Point mutations in a minibinder against a TACK group macro domain

The target was a macro domain-containing protein from the TACK group, possibly just one domain of it.

Target sequence: MVQTRFKIGNVTVRLIQGDITEQDVDVIVNAANSYLKHGGGVALAIVRKGGEIIQKESDEWVKRNGPVPEGEVAVTTAGKLKAKYVVHAVGPKFGDPEGDVKLRNAIRNSILKAEELGQSSIALPAISTGIYGYPYERCAQIMADIVKELSPSLNNLKEIRVVLWGQEAFETFRRIFHEKLSGYTSSCD

Starting minibinder sequence: MTFEEKVKEAAKLVKEGNPKNAKKIFALAVQALKMVDISKEQRMKVIHAAEMFLDPWEKDESGWTPEERRKHKEAKKEFLRQLKILWKAKQ

Backbone model:
Amino acid sequence: MVQTRFKIGNVTVRLIQGDITEQDVDVIVNAANSYLKHGGGVALAIVRKGGEIIQKESDEWVKRNGPVPEGEVAVTTAGKLKAKYVVHAVGPKFGDPEGDVKLRNAIRNSILKAEELGQSSIALPAISTGIYGYPYERCAQIMADIVKELSPSLNNLKEIRVVLWGQEAFETFRRIFHEKLSGYTSSCD
Amino acid sequence: MTFEEKVKEAAKLVKEGNPKNAKKIFALAVQALKMVDISKEQRMKVIHAAEMFLDPWEKDESGWTPEERRKHKEAKKEFLRQLKILWKAKQ
């Protein structure tokens, strides 16, 4: 059986090859830029599927709070998506000396925000792997580390989905998660 | 590559019109910004223009609405303008 499901504490972690906008979860994480202008990739897909209300609320967030720093998150409603909230996570650009710290923070803050909101499930994309240039391997390593670190302390979240659009990203994440989370494979796998 | 070579290569790749180069174009712009002494505001303008042009740049533009295509043409023009400003900043 392919190792795509892990159990860490009370949290089920799943790797999924698919479309994050189709996930039936409480929180969908967007790979956002600091101004929350959702013009391409996952961000555009989220607005196209969820509706312009997501962009409108994003603009209001930035008006109230300023641009979202790299490593930090903003929250909007999810419009017509199956989710209740979109957490807009701003990742770093590859080559930034602080990039890995910022990517860890973006992932950590996304998960903790969903936990703070009392939500049971979250879906995350491969943050920073679009034009920002993070390799899938490095993103997967960092994602696996944070999921392993945080999951034992989560009380509300029961499911974390990591959703990869393409086969290359999915296979890379699957290999890295297998290596880093081998002690947490489900007996059903 | 020198500063000037990175800026010229980024502009060249933009004009060639191949969306597969989006990551390379963005990387060149970011690298060039590290090689010049300009204000945080000017750096942010270059990065913002790059994001507005490159984030929506899809493999196949055939699915875009006329408005999306118009906005992308405007973003391309603005990014090229910012690259010219960036190039001149070191002269």

All structures and effects on binding described here were predicted by computation, and none was measured.

The first variant carried Asp55→Glu in helix 3 of the binder, where the aspartate rested against the target's Ile131. Predicted binding was greatly improved over the starting design. Glu55 kept that contact and added a hydrogen bond to the target's Asn33, probably because the extra methylene brought its carboxylate within reach. Elsewhere, binder Met44 gained a contact with target Pro67, while binder Lys23 let go of target Thr129 and Gly130. This variant became the reference, the design on which further mutations were made and judged.

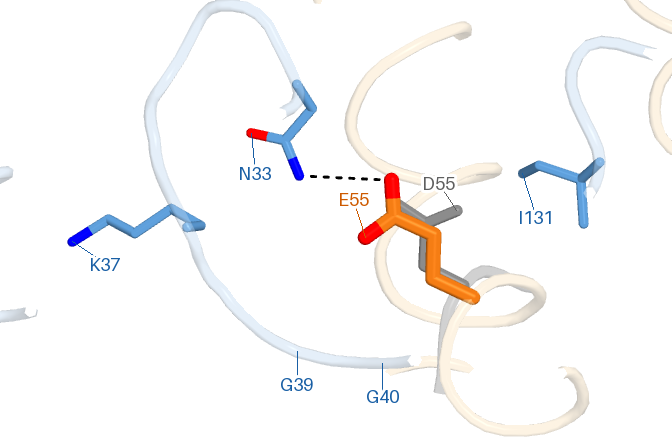
Asp55→Glu, with the old side chain in gray, the new one in orange, and target residues including Asn33 and Ile131 in blue. Here and below, any dashes link polar atoms that lie close in one sampled model; a bond that most other predictions lack is treated as absent in the text.

Met52→Tyr replaced a helix 3 methionine that lay against the target's Lys37. The modelled interaction got much weaker. The tyrosine found no stable partner, and the binder lost the hydrogen bonds from Glu55 to target Asn33 and from Glu58 to the backbone of target Ile131. A rigid ring may have fitted poorly where a flexible chain had been, unsettling its neighbours.

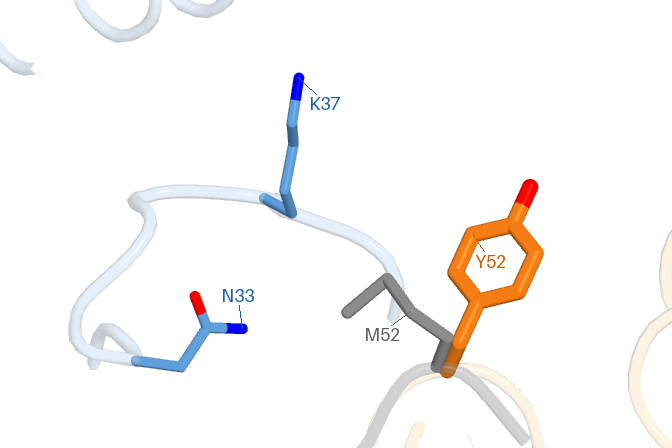
Met52→Tyr beside the target's Asn33 and Lys37.

His48, also in helix 3, touched the target's Tyr35 and Lys37, and the next mutation was His48→Met. Predicted binding was reduced. Methionine stayed on Tyr35 but lost Lys37, and binder Glu58 again lost its hydrogen bond. The flat imidazole seemed better shaped to meet both target residues at once.

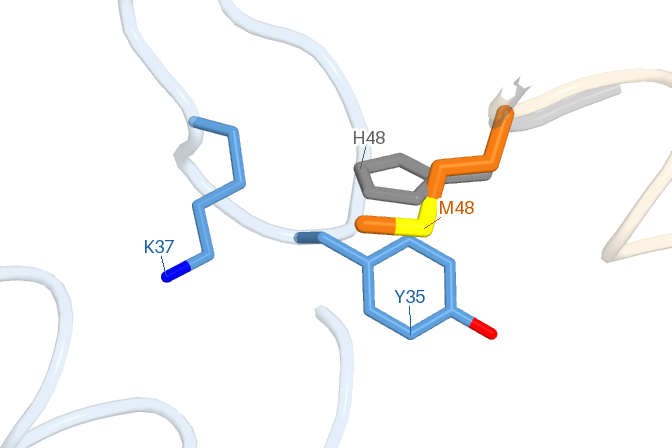
His48→Met with the target's Tyr35 and Lys37.

Glu55→Leu put a hydrocarbon in place of the glutamate that bonded to target Asn33 and leaned on Ile131. This variant was far inferior by the score. Leucine contacted the target's Gly40 and Ile131 but had no polar group to offer Asn33, suggesting that nonpolar contact could not substitute for the hydrogen bond.

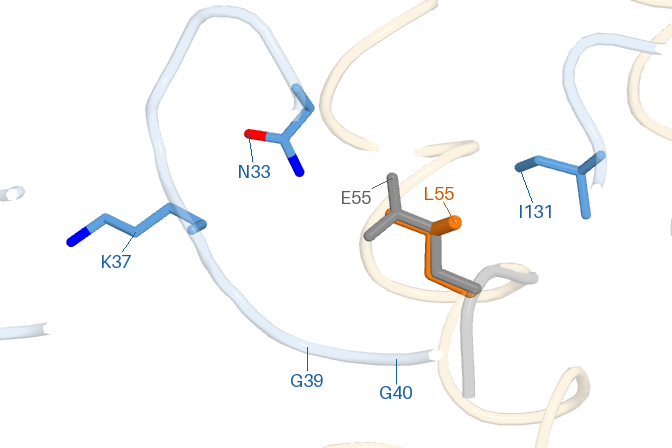
Glu55→Leu among the target's Asn33, Gly40 and Ile131.

Glu55→Pro exchanged the same partner of target Asn33 and Ile131 for a cyclic residue. Predicted binding was much weaker. The binder could not be placed reliably on the target, so no new contacts could be described. Proline lacks both the carboxylate and a backbone amide hydrogen, and it may have distorted helix 3.

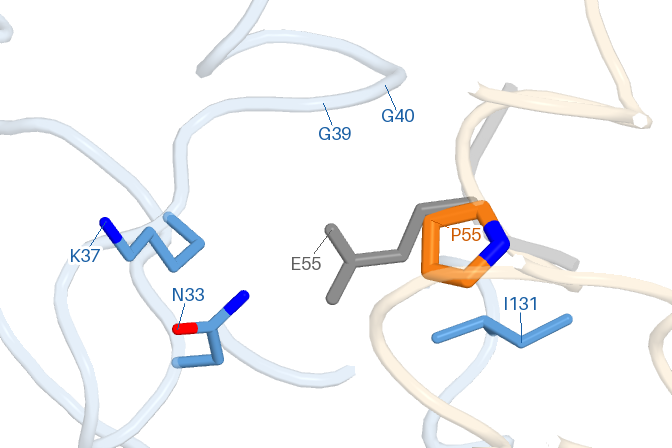
Glu55→Pro, shown with target residues including Asn33 and Ile131.

In helix 2, Phe26→Met changed a ring that sat against the target's Lys93, Ile131 and Tyr132. Predicted binding was essentially unchanged. Methionine held only Ile131, but binder Val30 now touched Lys93, which may have offset the loss. The reference kept Phe26.

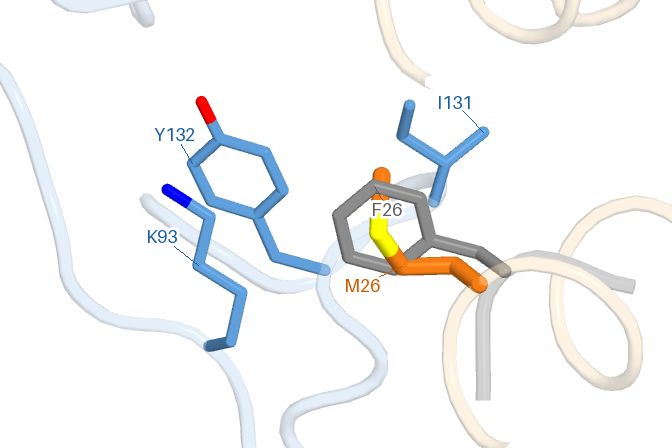
Phe26→Met next to the target's Lys93, Ile131 and Tyr132.

Pro56→Gln altered a helix 3 residue in contact with Gly39, in a glycine-rich loop of the target. The mutation was expected to hurt badly. Glutamine still touched Gly39, but binder His48 lost target Tyr35 and binder Met44 lost target Pro67, although binder Lys23 regained its earlier contacts. The local contact did not explain the size of the drop; perhaps proline set a backbone shape that suited this loop.

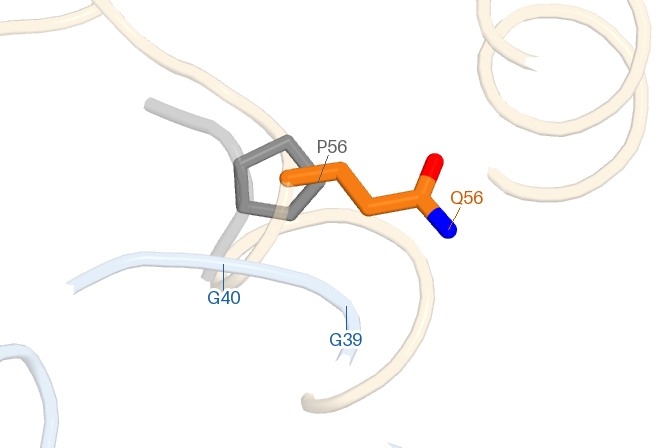
Pro56→Gln by the target's Gly39 and Gly40.

His48→Asn placed a smaller polar side chain where histidine met the target's Tyr35 and Lys37. The modelled interaction got weaker. Asparagine only grazed those residues, so polarity without the ring's size was apparently not enough.

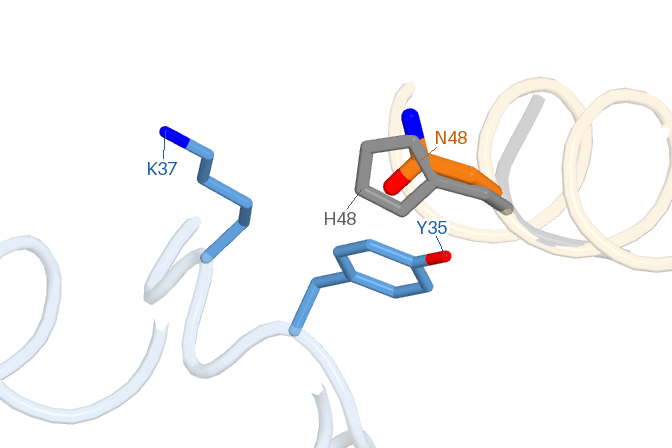
His48→Asn alongside the target's Tyr35 and Lys37.

In helix 4, Glu68 formed a salt bridge with the target's Arg48, and this variant carried Glu68→Val. It was inferior to the reference by the score. Valine made only a glancing contact with target Leu44, and the missing charge pair was the likely cost.

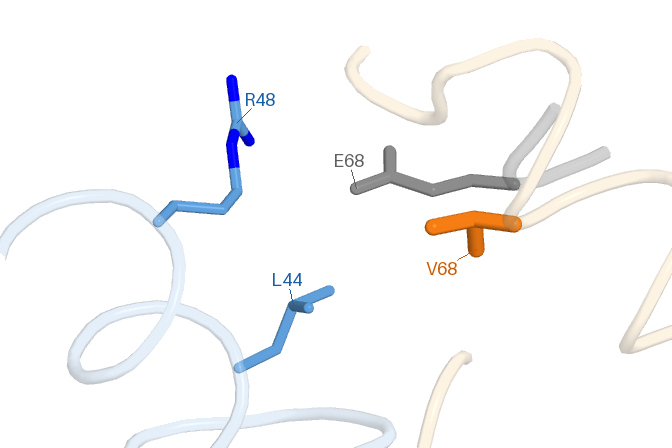
Glu68→Val with the target's Leu44 and Arg48.

Lys59→Met changed a binder loop residue whose positive charge lay close to that of the target's Arg48. Predicted binding was stronger. Methionine settled against the target's Gly40, Gly41 and Leu44, and binder Lys23 recovered its hydrogen bond to the backbone of target Thr129 and its contact with Gly130. Relief of charge repulsion and added nonpolar contact probably both contributed. This variant, carrying Glu55 and Met59, became the reference.

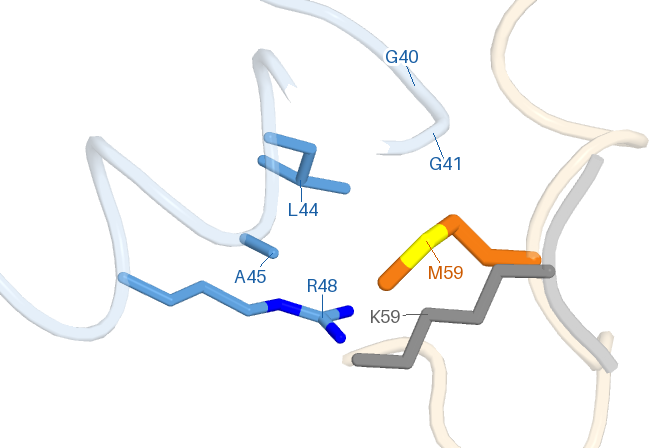
Lys59→Met near the target's Gly40, Gly41, Leu44 and Arg48.

On that background, His48→Trp enlarged the ring that contacted the target's Tyr35 and Lys37. Predicted binding was reduced. Tryptophan kept Tyr35 and lost Lys37, as methionine had. Taken with the asparagine result, this suggested that the position needed a close fit to both residues, which extra bulk did not supply.

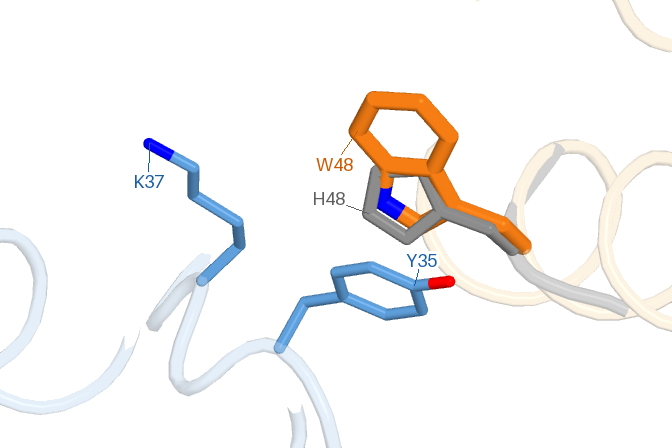
His48→Trp beside the target's Tyr35 and Lys37.

Lys34→His replaced a helix 2 lysine that was hydrogen-bonded to the backbone of the target's Gly95. The modelled interaction stayed about level. Histidine had no lasting contact with the target, while binder Glu58 gained a hydrogen bond to the backbone of target Gly41. Either the lysine's bond was worth little or the new one compensated for it. Lys34 was retained.

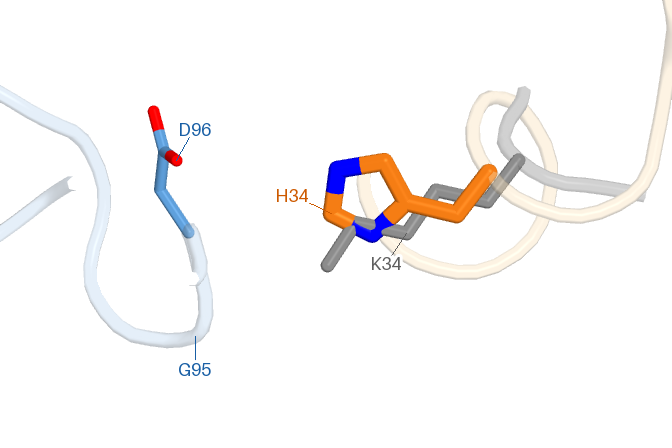
Lys34→His near the target's Gly95 and Asp96.

Glu55→Thr introduced a short, branched side chain where glutamate reached the target's Asn33 and Ile131. Predicted binding was weaker. Threonine touched target Gly40 and Ile131 but, despite its hydroxyl, made no bond to Asn33. Binder Met59 picked up target Arg48, and binder Lys23 slipped off target Gly130. Like aspartate, threonine was probably too short, so the position appeared to need both length and a polar tip.

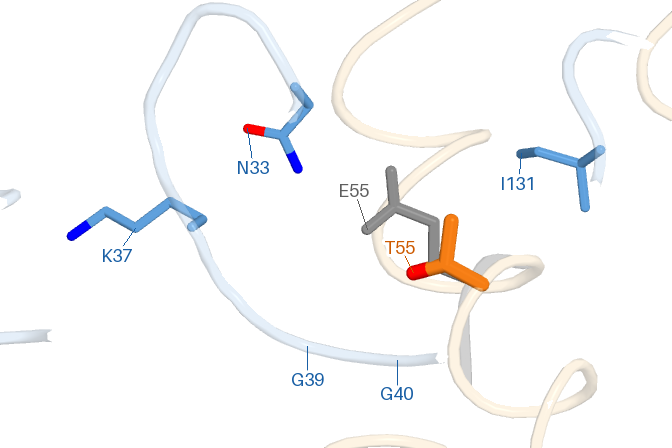
Glu55→Thr among the target's Asn33, Gly40 and Ile131.

Phe26→Met was then made with Met59 present, again replacing the ring that met the target's Lys93, Ile131 and Tyr132. The variant was comparable to the reference by the score. This time methionine reached both Ile131 and Tyr132, and binder Val30 once more took up Lys93. A flexible hydrophobic chain seemed an adequate substitute, but Phe26 stayed in the reference.

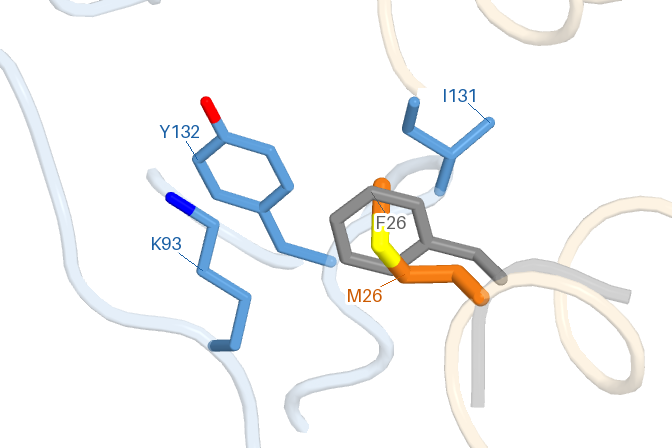
Phe26→Met, shown with the target's Lys93, Ile131 and Tyr132.

Glu51→Ile changed a helix 3 residue that formed a salt bridge with the target's Lys93, hydrogen-bonded to its Tyr132, and lay against both Asn33 and Tyr132. Predicted binding was sharply reduced. Isoleucine still touched Asn33 and Tyr132 but could make neither polar interaction, which was probably the main loss. Binder Lys34 also lost target Gly95, and binder His48 lost target Lys37. New contacts from the binder's Met44, Ile47 and Glu58 did not make up the difference.

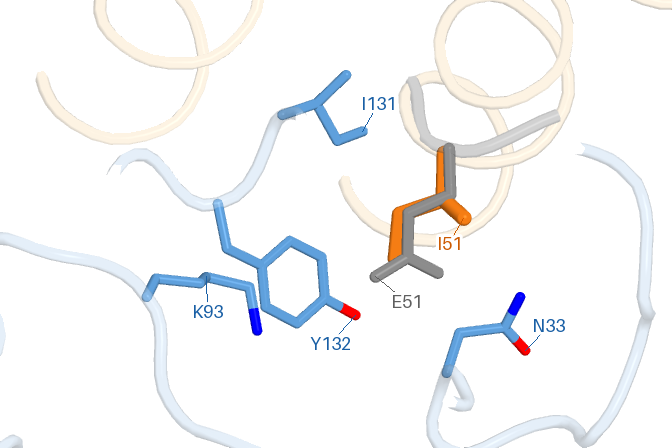
Glu51→Ile with the target's Asn33, Lys93, Ile131 and Tyr132.

Phe26→Tyr added a hydroxyl to the ring resting on the target's Lys93, Ile131 and Tyr132. The modelled interaction got far weaker. Tyrosine touched the same residues, so the contacts did not explain the result. One possibility, consistent with the tolerance for methionine, was that the hydroxyl was crowded or buried without a partner.

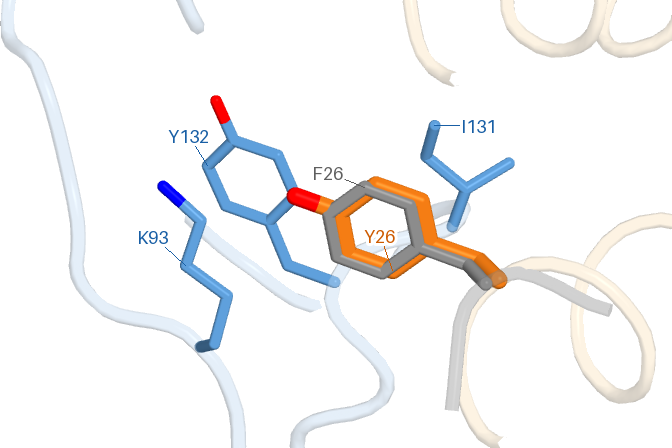
Phe26→Tyr beside the target's Lys93, Ile131 and Tyr132.

The best design overall combined Asp55→Glu and Lys59→Met. Its predicted binding was much stronger than that of the starting design, and its interface was modelled with confidence.

Final sequence: MTFEEKVKEAAKLVKEGNPKNAKKIFALAVQALKMVDISKEQRMKVIHAAEMFLEPWEMDESGWTPEERRKHKEAKKEFLRQLKILWKAKQ

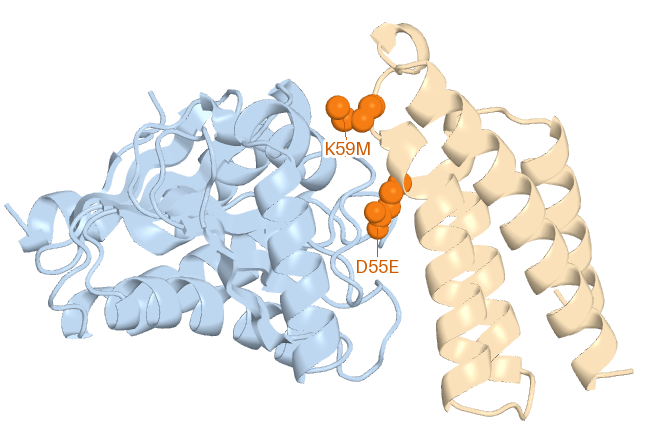
The whole final complex, with the target in pale blue, the binder in pale orange, and the Glu55 and Met59 side chains as orange spheres.

Overall, the predictions favored a binder whose helix 3 brought long acidic side chains to the target's loops: Glu51 for target Lys93 and Tyr132, and Glu55 for target Asn33. Around these, they favored histidine at binder position 48 against target Tyr35 and Lys37, methionine over tyrosine at 52, and proline over glutamine at 56 beside target Gly39. Near the target's Arg48, they preferred an acid at binder position 68 and an uncharged, hydrophobic methionine at 59, which could also lie on target Gly40, Gly41 and Leu44. Binder position 26 did about equally well with phenylalanine or methionine, and 34 accepted lysine or histidine. The binder's Lys23, Met44, Leu54 and Glu58 also contacted the target, but were never varied.

The changes to avoid, by these predictions, were a hydrophobic replacement for the glutamates at 51, 55 or 68, a short side chain or proline at 55, tyrosine at 26 or 52, a residue at 48 that lost its hold on target Lys37, and a positive charge next to target Arg48.